User: What surface does this nanobody cover on its target, isochorismate lyase from Pseudomonadota?

Target: MTATGEVLDLERMRADVARVLDCAPAEIGDDDNLIDLDLDSMRMLGLVLAWGNTGLPLEFSQLAEHTTLRQWWGVVQTLQAAQRA

Starting nanobody: EVQLVESGGGVVQPGGSLRLSCAASGFTFSDYDMEWVRQAPGKGPEWVSSIWFLLGSTLYADSVKGRFTISRDNSKNTLYLQMNSLRPEDTALYYCARGGGADGERYRSRFDYSSQGTLVTVSS

Predicted starting complex, target first:
């Protein structure tokens, strides 16, 4: 089985979210509501594009259904597992 | 100057419906995400719903998912919240807020704009 792109993990995702929100990764709890941390549509688009560039077939709508890093990690895990199948 | 004026609140019995409106002016409405926030007596503000200008995506707090519908009419500079199956715990002052926009502006406080909100009371 051959991976076709980079593998995302939760801590990389936390760092990327912190970067677009201009805060420290430690400020972003797994279950924090990212909308309360001022996530908006443009910053969400930036994350989708950045994580999609790893080869992941991530769509904006898949993340927009959820408001927490834990939920987003779940979506990414599912997509990465499907790529390996 | 950015102005947001809410209306449509009132007193309703549990299970009832209300439609809230938010008239916006002073900015290019279609270029901004918009939100509804509520504040129950003695509690802090609680995010209810957002509609993002990008793709028209709608987001809802778990407590209102399936019962509330956010929408917007860009030709009228108006944001809406259709509230169905109302419960006593939905009782709150509801107000709208401007989120992030295509110009890169970002607001961290949902209280940056003076507005009175519109009161929704759900009582048996």
């Amino acid at each position: 089985m051959t991976a076709t792109g980079e593998v995302l993990d939760l801590e990389r995702m936390r760092a990327d979210v912190a970067r677009v929100l201009d805060c420290a990764p430690a400020e972003i709890g797994d279950d924090d509501n990212l909308i309360d941390l001022d996530l908006d549509s443009m910053r969400m688009l930036g994350l989708v594009l950045a994580w999609g560039n790893t080869g992941l077939p991530l769509e904006f709508s898949q993340l927009a259904e959820h408001t927490t890093l834990r939920q987003w990690w779940g979506v990414v895990q599912t997509l990465q597992a499907a790529q390996r199948a | 100057e950015v102005q947001l004026v809410e209306s449509g609140g009132g007193v309703v019995q549990p299970g009832g419906s209300l439609r809230l409106s938010c008239a916006a002016s002073g900015f290019t409405f279609s270029d901004y995400d918009m939100e509804w926030v509520r504040q129950a007596p003695g509690k802090g503000p609680e995010w209810v719903s957002s509609i993002w200008f990008l793709l028209g995506s709608t987001l809802y707090a778990d407590s209102v998912k399936g019962r509330f519908t956010i929408s917007r009419d860009n030709s009228k500079n108006t944001l809406y919240l259709q509230m169905n199956s109302l419960r006593p715990e939905d009782t709150a002052l509801y107000y709208c807020a401007r989120g992030g926009g295509a110009d890169g502006e970002r607001y961290r406080s949902r209280f940056d704009y003076s507005s009175q909100g519109t009161l929704v009371t759900v009582s048996s």

Advisor: It covers a patch of helices and loops where the target's hydrophobic Ile35, Met44, Leu45 and Phe60 lie beside its polar Ser41 and charged Asp36, Asp38 and Arg43. Numbering is sequential along each chain. Every structure and effect described here comes from computational prediction, not measurement.

User: Assume Phe53→Ser and Arg110→Lys are introduced into the binder. Is binding predicted to drop?

Advisor: Yes, it is predicted to drop steeply. In the starting binder, Phe53 of CDR2 rests against target Met42, and Arg110 forms a salt bridge with target Asp36. The mutant cannot be placed reliably, and neither substitution can be singled out. The starting design remains the incumbent, the best so far.

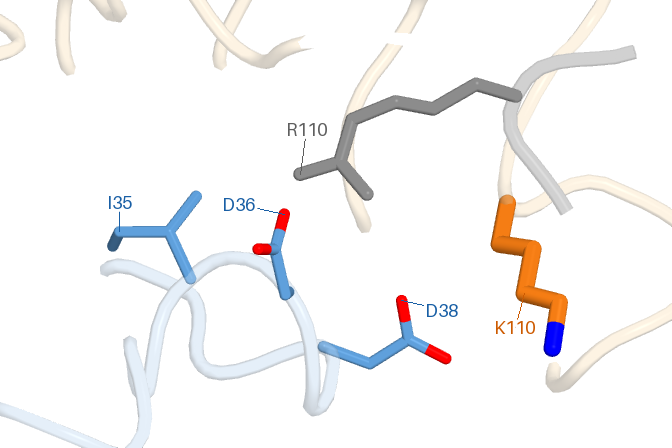
Arg110→Lys is overlaid on the earlier pose, with the old side chain gray, the new one orange, and target Ile35, Asp36 and Asp38 blue. These views use one predicted model apiece and draw its polar contacts as dashes; a bond that most other predictions lack is treated as absent in the text.

User: Is the mutant with Trp52→Phe and Tyr107→Gly a stronger or weaker binder than the incumbent?

Advisor: Stronger, by prediction, and both substitutions carry forward. In CDR2, Trp52 lies against target Ile35, Leu39, Asp40, Ser41, Met44 and Phe60; phenylalanine keeps most of these, trading Leu39 for Ala64. Binder Tyr107 only grazes target Asp38, and glycine makes no lasting contact. The smaller ring may fit better, though the two effects are not separated.

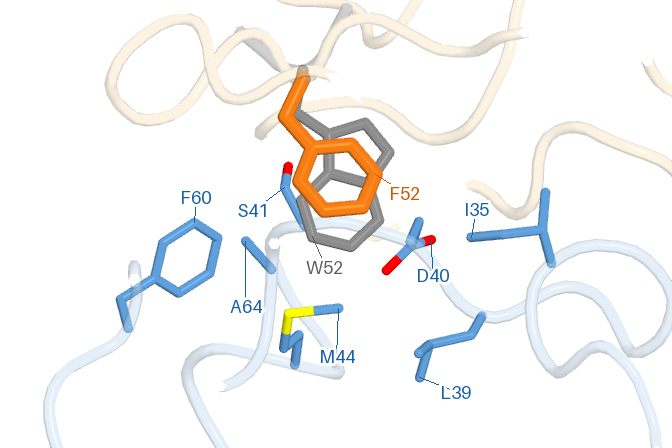
Trp52→Phe is shown among target Ile35, Leu39, Met44, Phe60 and Ala64.

User: What happens to binding with Leu55→Tyr and Gly107→Ser?

Advisor: It likely falls a long way. The incumbent's Leu55, in CDR2, leans on target Phe60, while its Gly107 has no regular partner. Tyrosine may be too bulky there, but the mutant has no dependable pose in which to check.

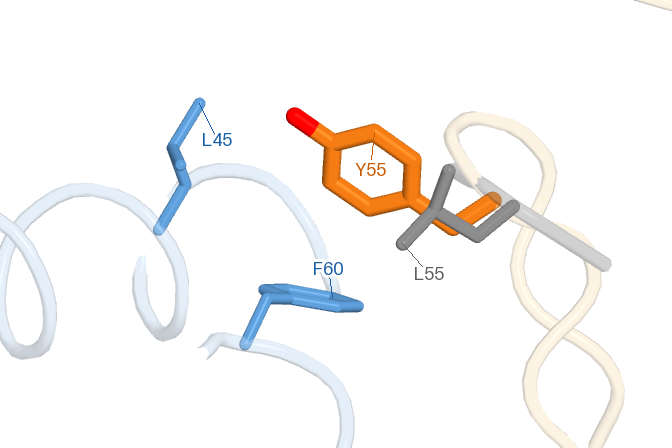
Leu55→Tyr is overlaid on the earlier pose beside target Leu45 and Phe60.

User: Suppose Arg106→Asp is made. Is binding expected to drop?

Advisor: Yes, it is expected to drop. Binder Arg106 forms a salt bridge with target Asp38 and lies against target Arg43 despite their like charges. The short, negative aspartate holds neither contact. Binder Arg108 picks up a bridge to that Asp38, apparently without making up the loss.

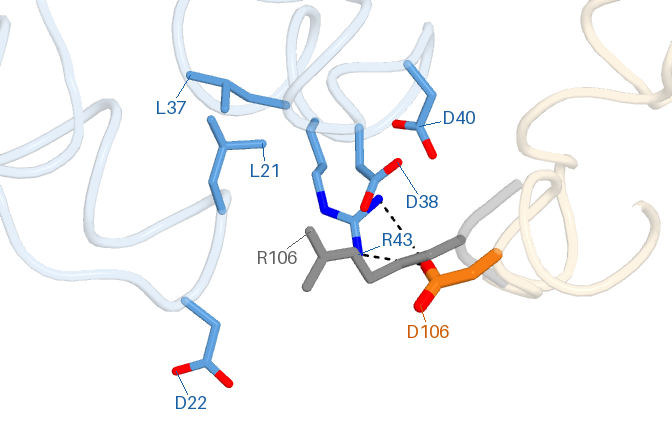
Arg106→Asp is shown near target Asp22, Asp38, Asp40 and Arg43.

User: Does Asp33→Thr give a stronger or weaker binder?

Advisor: A much weaker one in the prediction, with no trustworthy placement. Asp33, in CDR1, hydrogen-bonds to both the backbone and side chain of target Ser41. Threonine's single hydroxyl probably cannot reproduce what the carboxylate does.

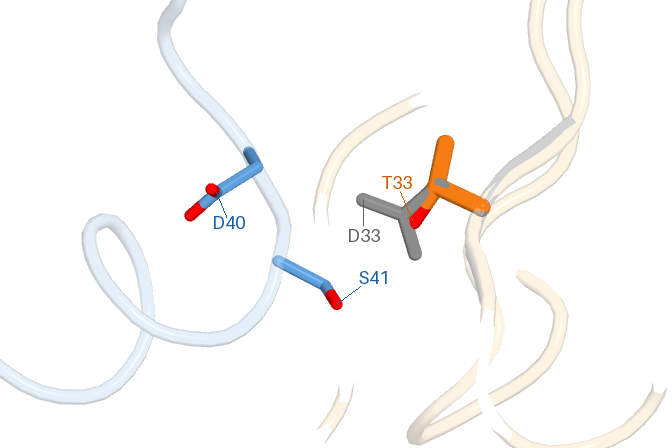
Asp33→Thr is overlaid on the earlier pose beside target Asp40 and Ser41.

User: What does Phe52→His do to binding?

Advisor: It likely weakens it sharply. Binder Phe52 nestles among target Ile35, Met44, Phe60 and Ala64, whereas the mutant finds no convincing pose. Histidine is also a flat ring, but is presumably too polar for these neighbours.

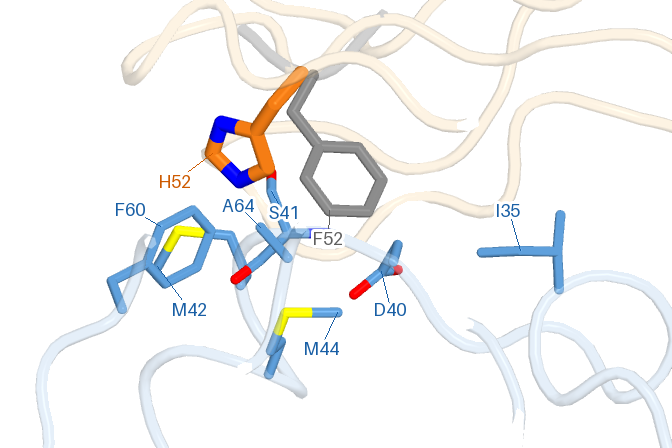
Phe52→His is overlaid on the earlier pose among target Ile35, Met44, Phe60 and Ala64.

User: Assume Ala102→Ile and Ser109→His go in together. Is binding predicted to fall?

Advisor: No, it is predicted to rise, and this mutant becomes the incumbent. Binder residue 102 just brushes target Met42 before and after, and residue 109 has no stable contact in either form. Binder Leu54 also loses its contact with target Ser41. The contacts do not explain the gain.

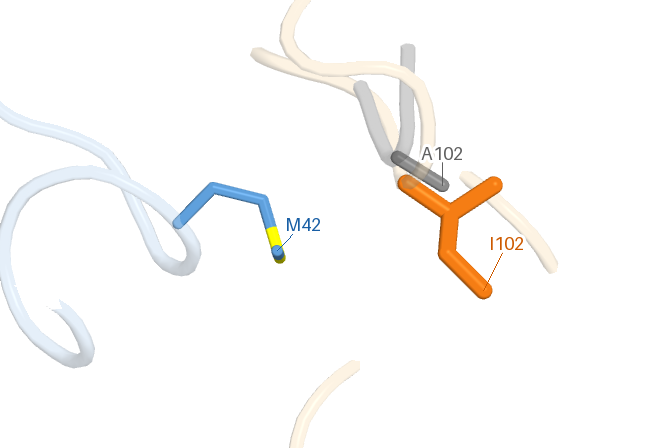
Ala102→Ile is shown beside target Met42.

User: Is the mutant with Phe52→Gln and Leu55→Val stronger or weaker?

Advisor: Far weaker, as modelled, and its position on the target is uncertain. Both original CDR2 residues touch target Phe60. Glutamine replaces a hydrophobic ring with a polar amide and valine shortens the reach, so either could undermine that packing.

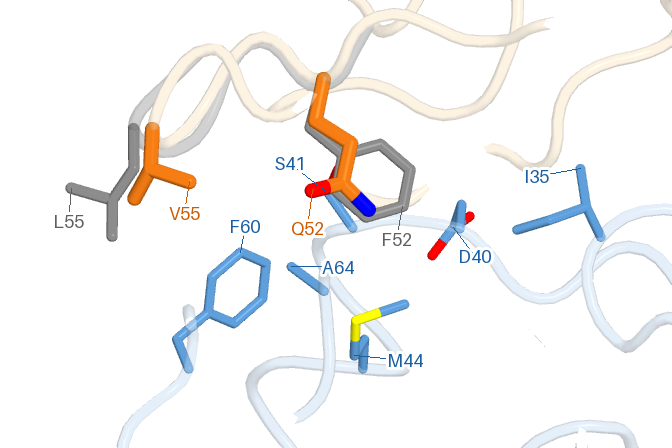
Phe52→Gln and Leu55→Val are shown with target Ile35, Met44, Phe60 and Ala64.

User: What happens when Arg106→Asp is made in this incumbent?

Advisor: Binding likely goes down. Here binder Arg106 hydrogen-bonds to the backbone of target Val20 and lies along target Arg43. Aspartate loses both contacts and sits near target Asp38, which probably repels it. The backbone hydrogen bond from binder Gly104 to target Arg43 disappears too.

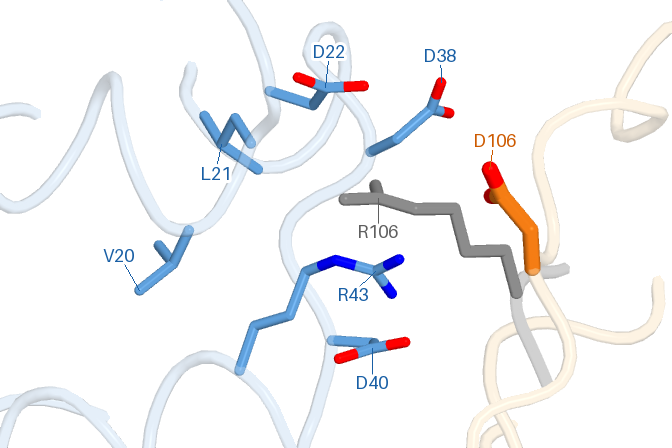
Arg106→Asp is shown near target Val20, Asp38 and Arg43.

User: Suppose Phe52→Trp and Gly107→Tyr are introduced. Is binding predicted to drop?

Advisor: Yes, restoring these starting residues is predicted to lower it. Tryptophan gains target Leu39 and Asp40 but gives up Ala64, while tyrosine lacks even glycine's faint contact with target Asp38. Binder Asp33 and Phe53 stop packing against target Ser41, and binder Arg106 loses its bond to target Val20. The bulkier pair may nudge its neighbours out of place.

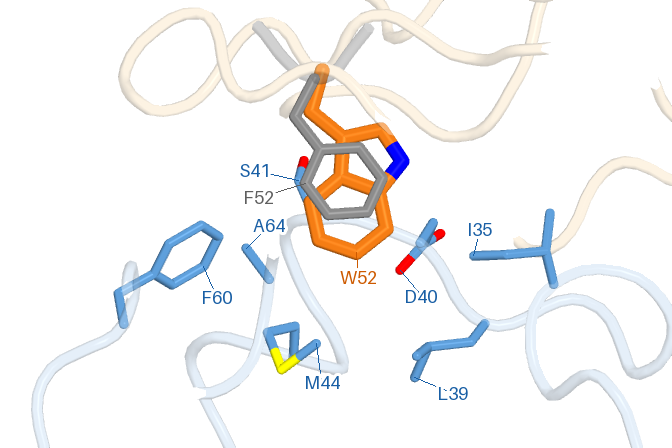
Phe52→Trp is shown among target Ile35, Leu39, Asp40, Phe60 and Ala64.

User: Is the Glu105→Asp mutant stronger or weaker than the incumbent?

Advisor: Weaker, according to the prediction. Binder Glu105 only skims target Asp40 and Arg43, and aspartate has no persistent contact. The hydrogen bond from binder Arg106 to target Val20 is lost as well. Since the charge is unchanged, the shorter side chain may act by altering the local conformation.

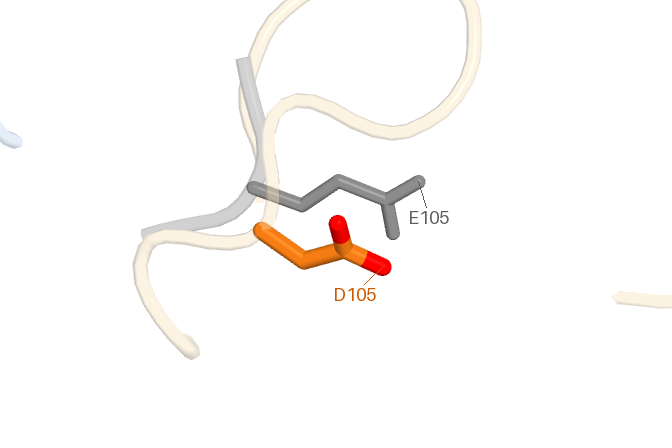
Glu105→Asp is shown with no target residue near enough to draw.

User: What happens to binding with Phe53→Leu?

Advisor: It likely goes up, and the substitution is kept. Binder Phe53 touches target Ser41 and Met42. Leucine lets go of Met42 but stays against Ser41 and adds a backbone hydrogen bond to it, while binder Leu54 regains contact with the same serine. A smaller hydrophobic side chain may let CDR2 settle closer.

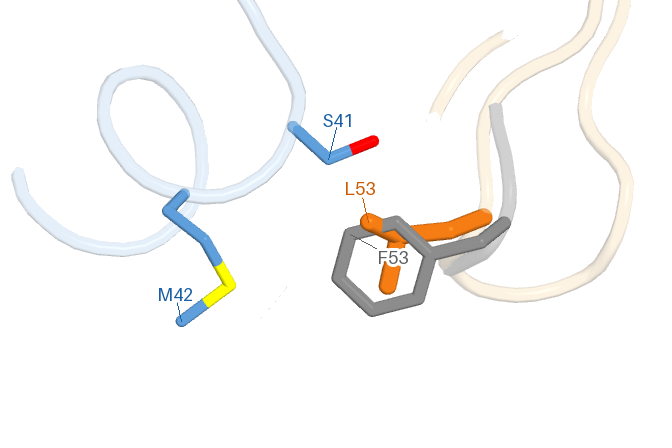
Phe53→Leu is shown beside target Ser41 and Met42.

User: Assume Leu59→Phe is introduced. Is binding expected to weaken?

Advisor: No, it is expected to strengthen, making this the incumbent. Leu59, in CDR2, meets target Ile35, Glu65, His66 and Thr67; phenylalanine meets Ile35, Ala64 and Thr67. Binder Trp47 shifts from target Thr67 to Asp36, and binder Phe52 from target Ala64 to Asp40. The ring may cover this hydrophobic edge better, even though binder Glu35 now approaches the like-charged target Asp38.

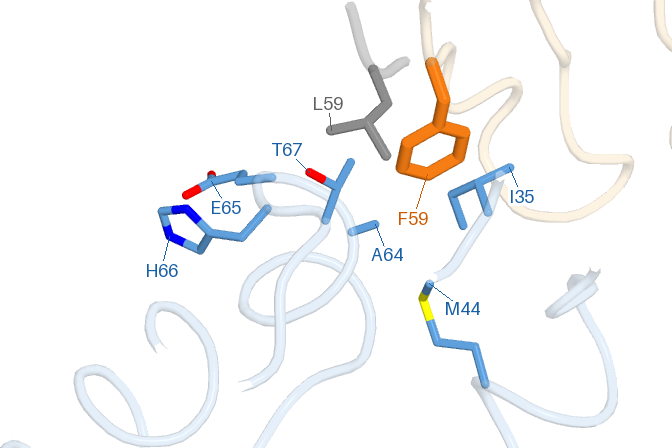
Leu59→Phe is shown with target Ile35, Ala64, Glu65, His66 and Thr67.

User: Do Asp33→Thr and Leu53→Gln make a stronger or weaker binder?

Advisor: A far weaker one, by prediction, with no reliable pose. In the incumbent, both residues hydrogen-bond to target Ser41 and press against it. Asp33→Thr alone is very damaging in an earlier design, so it may suffice here; glutamine's share is unknown.

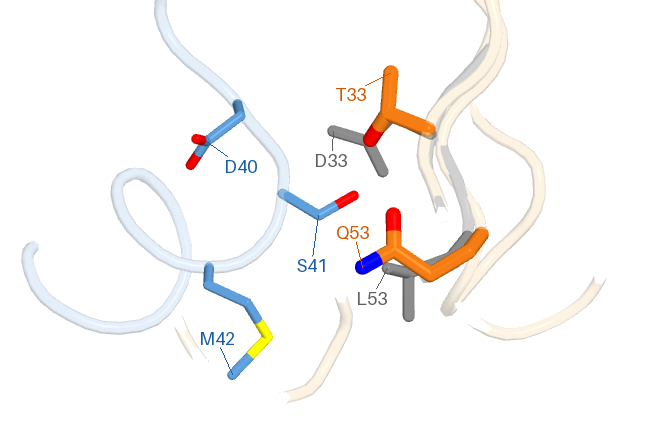
Asp33→Thr and Leu53→Gln are overlaid on the earlier pose beside target Asp40, Ser41 and Met42.

User: What becomes of binding with Leu55→Gly?

Advisor: It likely drops greatly. Binder Leu55 lies against target Phe60 and Ser61, and glycine has no side chain to do so. The nanobody shifts, bringing its Trp47 onto target Ser61, Ala64 and Glu65, while its Asp33 loses the bond to the backbone of target Ser41. The leucine seems to help hold the whole pose.

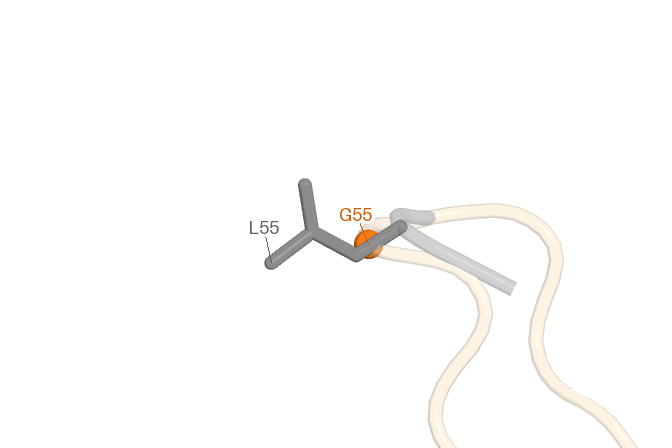
Leu55→Gly is shown with the old binder overlaid on the new pose and no target residue near enough to draw.

User: Suppose Leu55→Tyr is made alone. Is binding predicted to drop?

Advisor: Yes, a large drop is predicted, and the mutant cannot be positioned with confidence. A long ring with a polar tip may not fit where leucine meets target Phe60 and Ser61. Together with the glycine result, this suggests a need for a medium-sized hydrophobic residue.

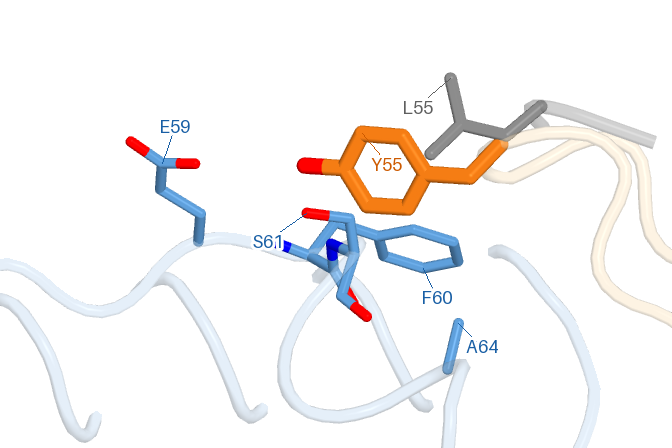
Leu55→Tyr is overlaid on the earlier pose near target Glu59, Phe60, Ser61 and Ala64.

User: Is Arg106→Asp stronger or weaker against the present incumbent?

Advisor: Much weaker, as computed, this time without a credible pose. Binder Arg106 again reaches the backbone of target Val20 and rests on target Arg43. Aspartate lacks that reach and cannot donate the hydrogen bond from its side chain, and its charge probably suits the nearby target aspartates poorly.

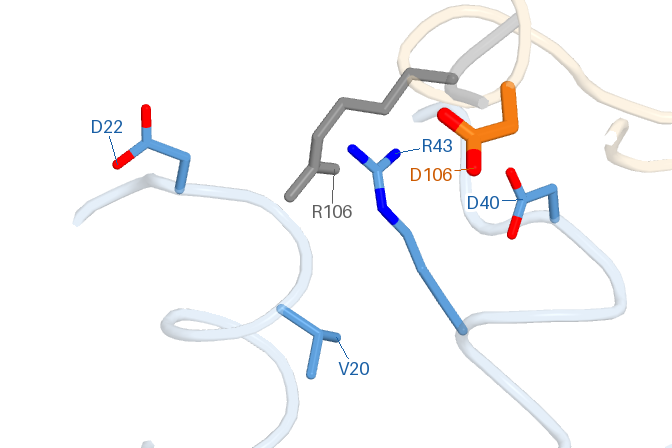
Arg106→Asp is shown near target Val20, Asp22, Asp40 and Arg43.

User: What happens to binding with Leu54→Ile?

Advisor: It likely stays about level, and the incumbent stands. Both isomers, in CDR2, contact target Ser41, Leu45 and Phe60, suggesting some tolerance of side-chain shape. Binder Leu53 loses its hydrogen bond and packing with target Ser41 at little apparent cost, so that bond may not be essential.

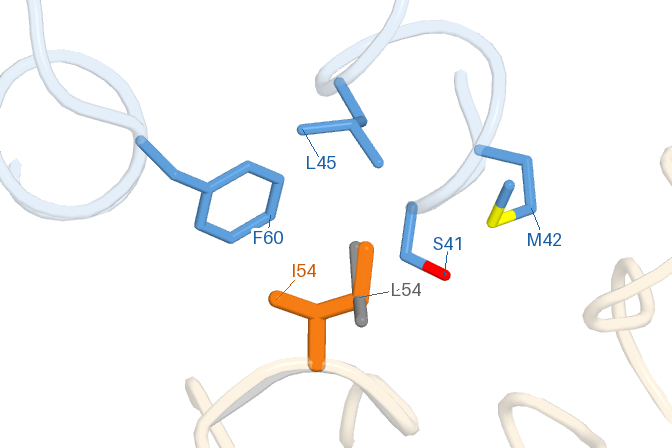
Leu54→Ile is shown with target Ser41, Met42, Leu45 and Phe60.

User: Which design is best overall?

Advisor: The one carrying Trp52→Phe, Phe53→Leu, Leu59→Phe, Ala102→Ile, Tyr107→Gly and Ser109→His. It is predicted to bind far better than the start, with a confidently modelled interface.

Its sequence: EVQLVESGGGVVQPGGSLRLSCAASGFTFSDYDMEWVRQAPGKGPEWVSSIFLLLGSTFYADSVKGRFTISRDNSKNTLYLQMNSLRPEDTALYYCARGGGIDGERGRHRFDYSSQGTLVTVSS

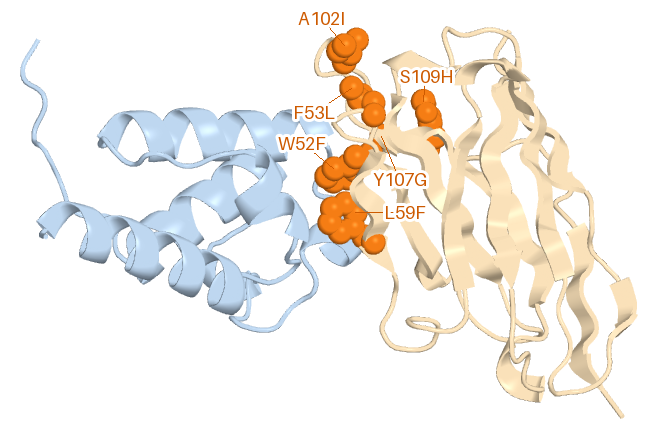
The whole final complex is shown with the target pale blue, the binder pale orange, and side chains that differ from the start as orange spheres.

User: What does this target want from a binder?

Advisor: The predictions favor a hydrophobic CDR2 sized to fit target Ile35, Met44, Leu45 and Phe60 and their surroundings. On the binder, that means phenylalanine at 52 and 59, leucine at 53 and 55, and leucine or isoleucine at 54, with framework Trp47 alongside.

They also favor polar anchors around that core: binder Asp33 on target Ser41, and binder Arg106 reaching the backbone of target Val20, with glutamate kept at binder position 105. Binder Arg110 bonds to the backbone of target Ile35 and Asp36 and pairs with target Asp38, though its contribution is never isolated.

The predictions argue against polar residues at binder position 52, glycine or tyrosine at 55, threonine at 33, and aspartate at 105 or 106.